# Mutating a nanobody against a YceI-like protein

The starting design is a nanobody set against the β-strands and nearby loops of a lipid/polyisoprenoid-binding YceI-like domain-containing protein from Bacteroidota. Its CDR2 and CDR3 loops lie on the strands, while its framework reaches the target's loops. All structures and binding outcomes here are computational estimates, and none has been measured.

Target: MNNEKIFKSMKKKFYILIIFAFTSNVAISQMYKANSGMVRFFSEATIENIEATSKRVSSILNTKTKQIVFQIPITGFDFDKDLMKEHFNENYLESEKYPKGTFSGKIIEDIDYTEDGKYTATAKGTLKIHGIEKERTIKGTITIKDGVISLLGKFYVVLQDHKVKIPKILFSNIAEKVEVTIKVTYKPYVKK

Starting nanobody: QVQLQESGGGLVMTGGSLRLSCAVSGRTSSIFRMAWFRQAPGKEREFVSGMILSYNFPYSADSVKDRFTISRDKTKNTVYLQMNSLKPEDTAVYYCAADTSYSLLDIDEEQRFAYWGQGTQVTVSS

Computed backbone of the complex, before any changes:
Amino acid sequence: MNNEKIFKSMKKKFYILIIFAFTSNVAISQMYKANSGMVRFFSEATIENIEATSKRVSSILNTKTKQIVFQIPITGFDFDKDLMKEHFNENYLESEKYPKGTFSGKIIEDIDYTEDGKYTATAKGTLKIHGIEKERTIKGTITIKDGVISLLGKFYVVLQDHKVKIPKILFSNIAEKVEVTIKVTYKPYVKK
Amino acid sequence: QVQLQESGGGLVMTGGSLRLSCAVSGRTSSIFRMAWFRQAPGKEREFVSGMILSYNFPYSADSVKDRFTISRDKTKNTVYLQMNSLKPEDTAVYYCAADTSYSLLDIDEEQRFAYWGQGTQVTVSS
Repeated sequence: MNNEKIFKSMKKKFYILIIFAFTSNVAISQMYKANSGMVRFFSEATIENIEATSKRVSSILNTKTKQIVFQIPITGFDFDKDLMKEHFNENYLESEKYPKGTFSGKIIEDIDYTEDGKYTATAKGTLKIHGIEKERTIKGTITIKDGVISLLGKFYVVLQDHKVKIPKILFSNIAEKVEVTIKVTYKPYVKK
Repeated sequence: QVQLQESGGGLVMTGGSLRLSCAVSGRTSSIFRMAWFRQAPGKEREFVSGMILSYNFPYSADSVKDRFTISRDKTKNTVYLQMNSLKPEDTAVYYCAADTSYSLLDIDEEQRFAYWGQGTQVTVSS
């Protein structure tokens, strides 16, 4: 066996050892925070659909207590039409008075965040929109891949439950509820 | 407008326990979160444990997460730090701090906390 084959074999074993060392550090934190996020809401209407998206998502997850919290600034929602954005903030959600939508709850499943996989995540907690709190059970999915924790949730909000009034001429028989989609990628909370 | 007073410090043997208290007075309804920090001689002040009060959401530094527990008594406007399995390296002055910002950002950064107590000494002997 010549020196070149022996040297290549040593490099291959060295890389394997490094990979094992890095994988042993994956599950060191109980606290996670949003690295990126997206919230979209949509409701199909006869005259004009209600649709907006925001990437301004704050969230923290405590894997020991199973608690999860979201704060989403109302002013962060983008609309195709500037007038709709203005009405949404000033008239419908009153974002100066109620600047954030929030959810605070607990995931009921026992998820091993160190093991790659796709897990059902059911959050029970308080949804606060337009200053009105409602207890909700929201079903979603947590995906763990290569140490990255991702969350996908999809649920409905009944606008009247949160005292959100939209003129009937804009939204005929379907302004009653909207579909909310939320996606978040988490990173470990790391001290500097 | 917010005043904080720590109590419950003292001398304890390695392996022992202490419970610190932080009594809160003044404009208590404006407080969003509270935390404990500590400072050992010759070291920078470091985060220990915190709680976001409105969400009843506790969080701790990794170094103490299995030994220290933060809790709240809403009726007494008091936050507690239960410290178990104490070690000599836990010796420090422990400070209670309060933050009135409505934000999930920088939950362990001392510069976010506008109100501070005077501190209470915890000494863990061999």

Residues are numbered sequentially along each chain, without an antibody numbering scheme. Mutations are always in the binder, and each mutant is built on and compared with the baseline, the best design so far.

## CDR3 beside target K100

Problem: Binder Y102 packs against target K100 and makes a backbone hydrogen bond to it, while S103 grazes target Q71 and K100. What does Y102->D + S103->D do?

Solution: Predicted binding is improved, and this mutant becomes the baseline. D102 forms a salt bridge with target K100 and backbone hydrogen bonds to K100 and Q71, while D103 stays peripheral. Pairing an acid with the lysine probably helps, though neither mutation is tested alone.

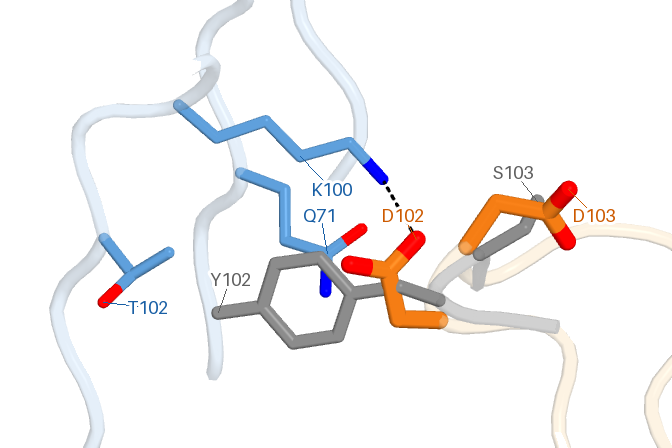
Y102->D + S103->D near target Q71, K100 and T102, with old side chains gray, new ones orange and target residues blue. Each close-up shows one of several predicted models, with close polar atoms joined by dashes; the text follows the consensus of the predictions, so the two can differ.

## CDR2 and the strand surface

Problem: Binder F57 covers target M31, I60, L61, N62, Q67 and V69, whereas L105 only brushes target Y189. How does F57->L + L105->V fare?

Solution: It is predicted to destabilize the complex greatly. L57 keeps only target I60, Q67 and V69, and V105 remains marginal. Leucine is hydrophobic, but seems unable to span the patch as a flat ring does.

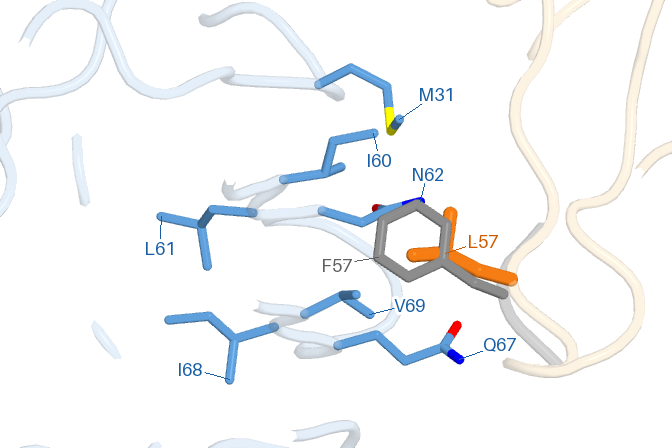
F57->L beside target M31, I60, N62, Q67 and V69.

Problem: F57 lies on that patch, and binder D108 rests against target K191. What follows from F57->G + D108->G?

Solution: Predicted binding is sharply reduced, and the complex cannot be modelled reliably. Glycine removes both side chains and loosens the backbone, either of which could matter.

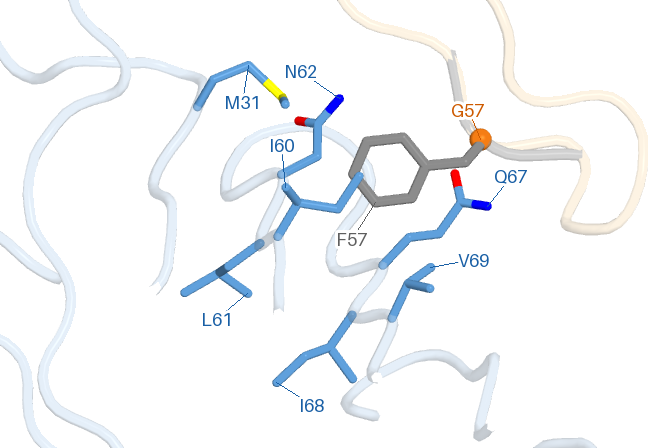
F57->G, laid onto the baseline's pose, near target M31, I60 and V69.

Problem: Next to F57's patch, binder L104 packs on target S58, S59, I60, V69 and Q71. What about F57->V + L104->W?

Solution: Predicted binding falls steeply. V57 reaches only target M31. W104 shifts to target Q71, P73 and K100, L105 takes over part of its old site, and D102 loses its backbone hydrogen bonds. The bulky indole may be displacing CDR3.

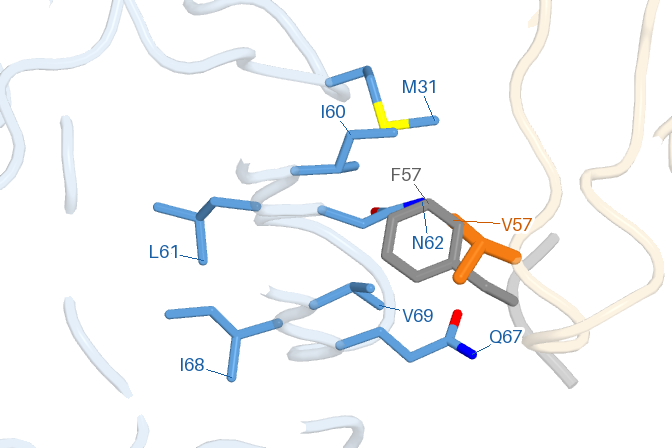
F57->V beside target M31, I60 and V69.

## CDR2 and CDR3 at the target's loops

Problem: Binder Y59 packs on target M31, and D106 has a backbone hydrogen bond to target Y189 and a salt bridge with K192. Where does Y59->Q + D106->Q lead?

Solution: Predicted binding is reduced. Q59 still meets target M31, but Q106 loses both polar contacts. That loss may contribute, as may having a less hydrophobic side chain against the methionine.

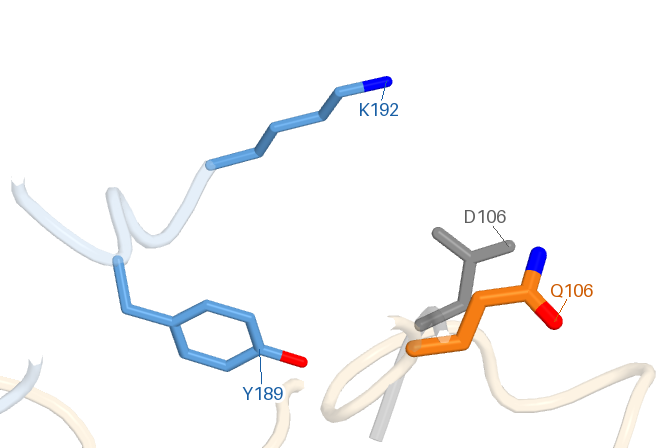
D106->Q near target Y189 and K192.

Problem: The backbone of binder P58 hydrogen-bonds to target N62, and D106 engages target Y189 and K192. What is the effect of P58->T + D106->V?

Solution: The pair is predicted to stabilize the complex and is carried forward in the baseline. T58 adds a backbone hydrogen bond to target Q67, plausibly because threonine has the backbone NH that proline lacks. Framework residues E46, F47 and D62 gain contacts with target V26, I28 and A27 respectively, although K65 loses some of its own. V106 hardly touches the target, so the K192 salt bridge looks dispensable.

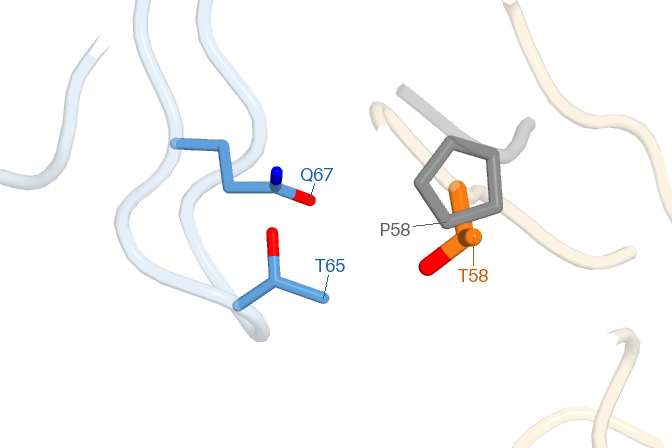
P58->T near target T65 and Q67.

Problem: Binder Y55 packs on target V69 and S104 and hydrogen-bonds to Q71. Binder D108 now lies against target I28, Y189 and K191, hydrogen-bonding to Y189. What happens with Y55->S + D108->I?

Solution: A large drop in binding is predicted. S55 barely reaches the target, and I108 keeps only target K191. Serine is probably too short to replace tyrosine, and isoleucine's side chain cannot hydrogen-bond.

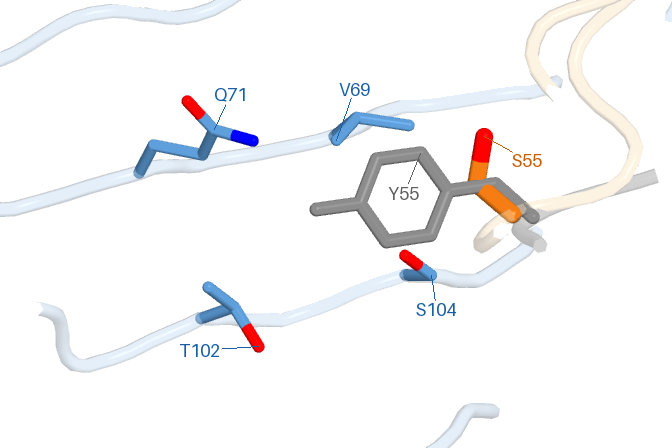
Y55->S near target V69, Q71, T102 and S104.

## Across the strands and their edges

Problem: Binder D102 hydrogen-bonds to target Q71 and K100 and pairs with the lysine's charge, while E109 skims target Y189, K191 and K192. How does D102->N + E109->H compare?

Solution: Predicted binding is reduced. H109 gains a hydrogen bond to target Y189 and packs on K191, but N102 scarcely meets Q71 or K100. Asparagine is close to aspartate in shape, which points to charge as the missing ingredient.

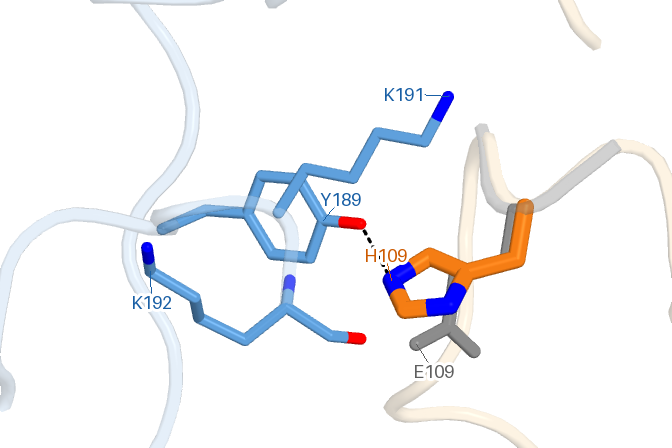
E109->H near target Y189, K191 and K192.

Problem: F57 now covers target M31, I60, N62, Q67 and V69, and E109 sits at the fringe. What comes of F57->M + E109->Y?

Solution: The complex is predicted to be strongly destabilized. M57 loses target M31 and N62, Y109 finds no lasting partner, and the E46, F47 and D62 contacts gained earlier disappear. Flexible methionine may hold CDR2 less firmly than a ring.

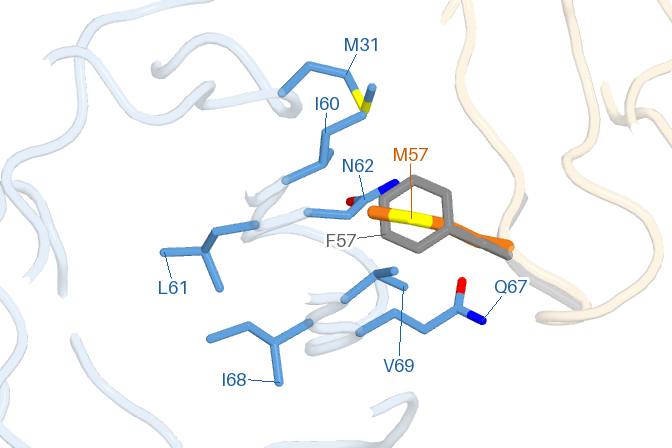
F57->M beside target M31, I60, N62, Q67 and V69.

Problem: Binder N56 makes a backbone hydrogen bond to target Q67, and D102 engages target Q71 and K100. What does N56->H + D102->T change?

Solution: Predicted binding goes down. H56 preserves the backbone bond, while T102 hydrogen-bonds to target K100 without the salt bridge or the bond to Q71. A hydroxyl appears to be only a partial substitute for the carboxylate.

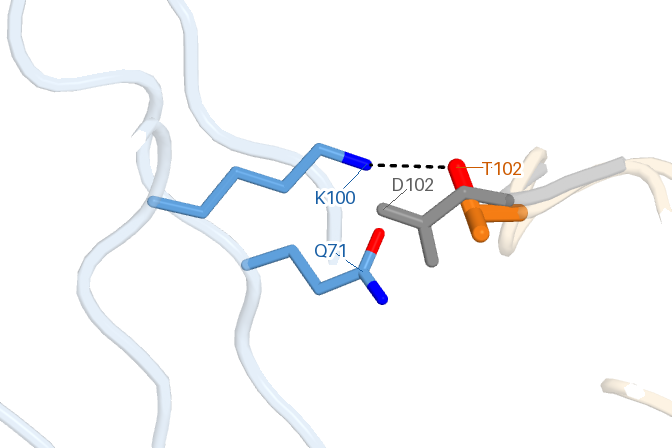
D102->T near target Q71 and K100.

Problem: Binder F57 and L104 both pack on target I60 and V69. What is the result of F57->Y + L104->S?

Solution: Predicted binding is greatly reduced, and no dependable pose emerges. Serine gives up leucine's hydrophobic bulk, and tyrosine's hydroxyl may be hard to accommodate, but the two effects cannot be separated.

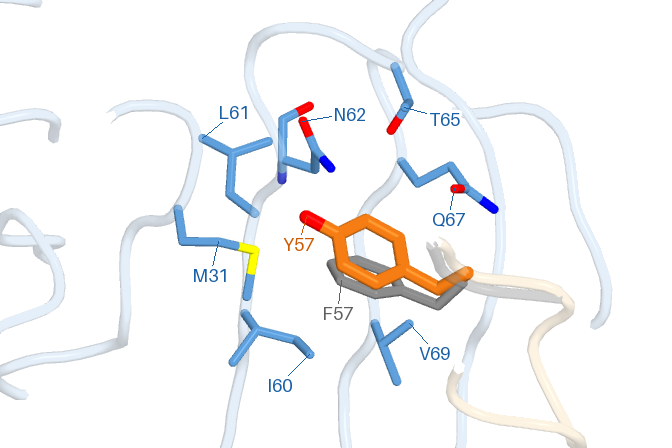
F57->Y, laid onto the baseline's pose, near target I60, N62, T65 and V69.

Problem: F57 spans its usual patch, and binder L105 now leans on target K33. How does F57->M + L105->I turn out?

Solution: It is predicted to destabilize the complex markedly. M57 reaches target I68 but again misses M31 and N62, and I105 loses target K33. Recurring with a different partner mutation, the result casts more suspicion on methionine.

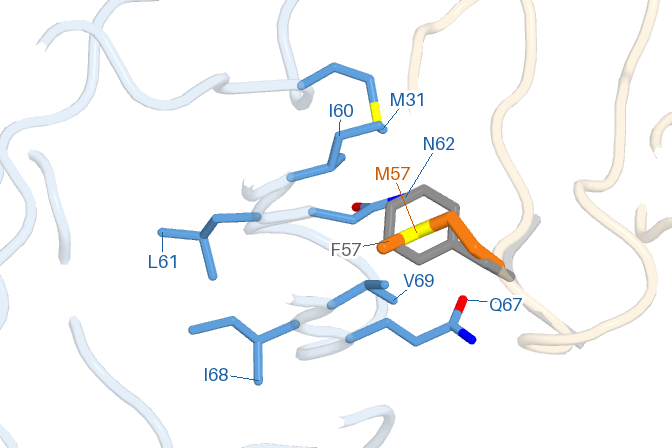
F57->M beside target M31, I60, N62, I68 and V69.

Problem: Binder L104 sits on target S58, S59, I60, V69 and Q71, while E109 is barely in contact. What about L104->F + E109->I?

Solution: Predicted binding is much reduced. F104 touches the same residues as leucine and I109 has no persistent contact, but D102 loses its hydrogen bond to target Q71 and its backbone bond to K100. As with tryptophan, extra bulk may disturb the neighboring polar site.

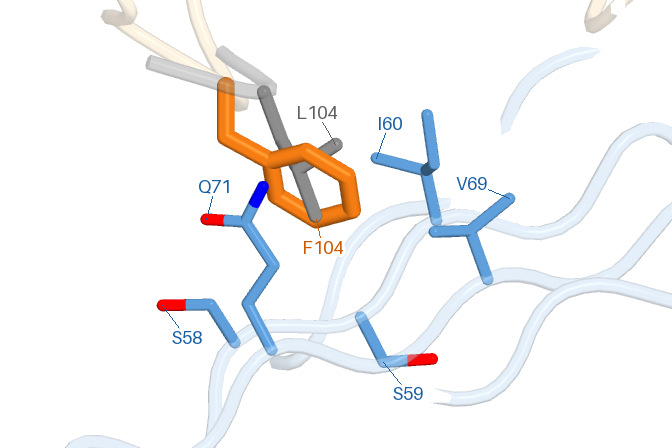
L104->F against target S58, S59, I60, V69 and Q71.

Problem: D102 pairs with target K100 and bonds to Q71, and E109 lies near target K191 and K192. What follows from D102->S + E109->Q?

Solution: The complex is predicted to be destabilized. S102 hydrogen-bonds to target K100 but has no salt bridge or bond to Q71, and Q109 just grazes target Y189. Removing negative charge near lysines is a plausible cause.

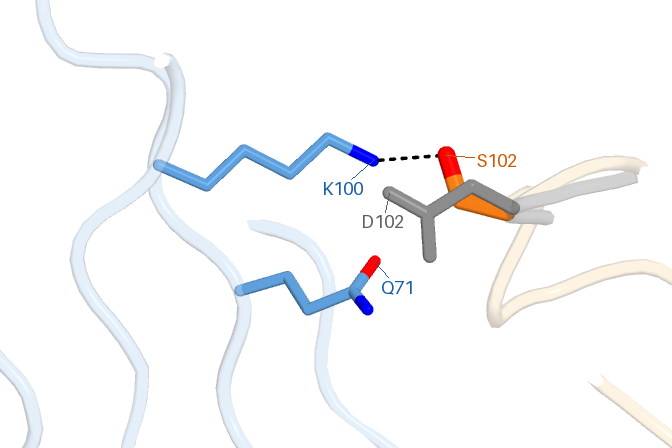
D102->S near target Q71 and K100.

Problem: F57 packs around target I60 and V69, and D102 holds target K100 and Q71. What does F57->V + D102->Y do?

Solution: Predicted binding drops heavily, leaving the pose uncertain. Restoring the original tyrosine removes the charge, while valine probably leaves much of the patch uncovered.

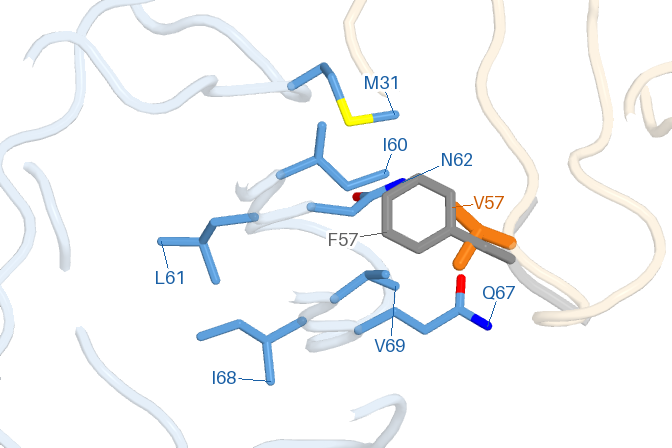
F57->V near target M31, I60 and V69.

Problem: With the same contacts at F57 and D102, how does F57->S + D102->S fare?

Solution: Severe destabilization is predicted, with no trustworthy pose. The earlier S102 mutant suffered less, suggesting that losing the ring accounts for much of the damage.

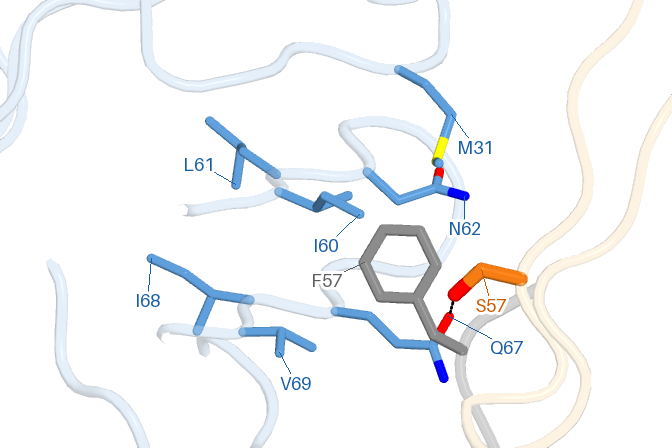
F57->S near target M31, I60 and V69.

## The final complex

The best design carries P58->T + Y102->D + S103->D + D106->V. Its predicted binding is greatly improved over the start, and its interface is modelled with confidence.

Final nanobody: QVQLQESGGGLVMTGGSLRLSCAVSGRTSSIFRMAWFRQAPGKEREFVSGMILSYNFTYSADSVKDRFTISRDKTKNTVYLQMNSLKPEDTAVYYCAADTSDDLLVIDEEQRFAYWGQGTQVTVSS

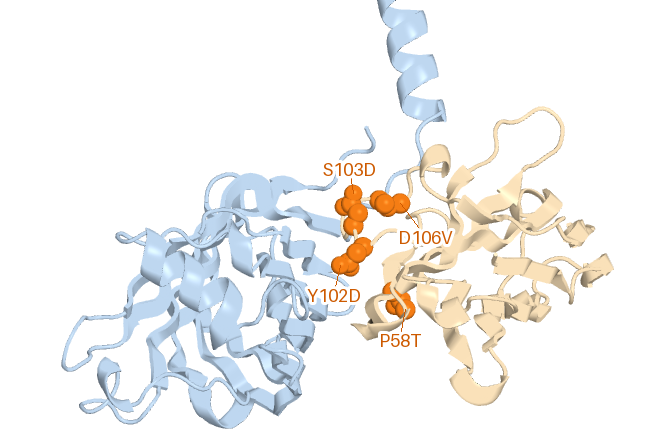
The final complex, with the target pale blue, the binder pale orange and side chains that differ from the start as orange spheres.

## What this target wants

Mutations always come in pairs here, so each preference is an inference. The predictions favor phenylalanine at binder position 57, over target M31, I60 and V69, and leucine at 104 beside it. Every mutant replacing either fares far worse. They also favor aspartate at 102, facing target K100 and Q71.

Around that core, the favored design has Y55 to pack and hydrogen-bond, T58 to offer backbone bonds to target N62 and Q67, Y59 on target M31, and D108 against target Y189 and K191. Framework contacts with the target's V26 to Q30 loop extend the interface, while binder position 106 needs no salt bridge.

The predictions argue against small or non-aromatic side chains at 57, bulky rings at 104, neutral residues at 102, and shrinking Y55 while making 108 hydrophobic.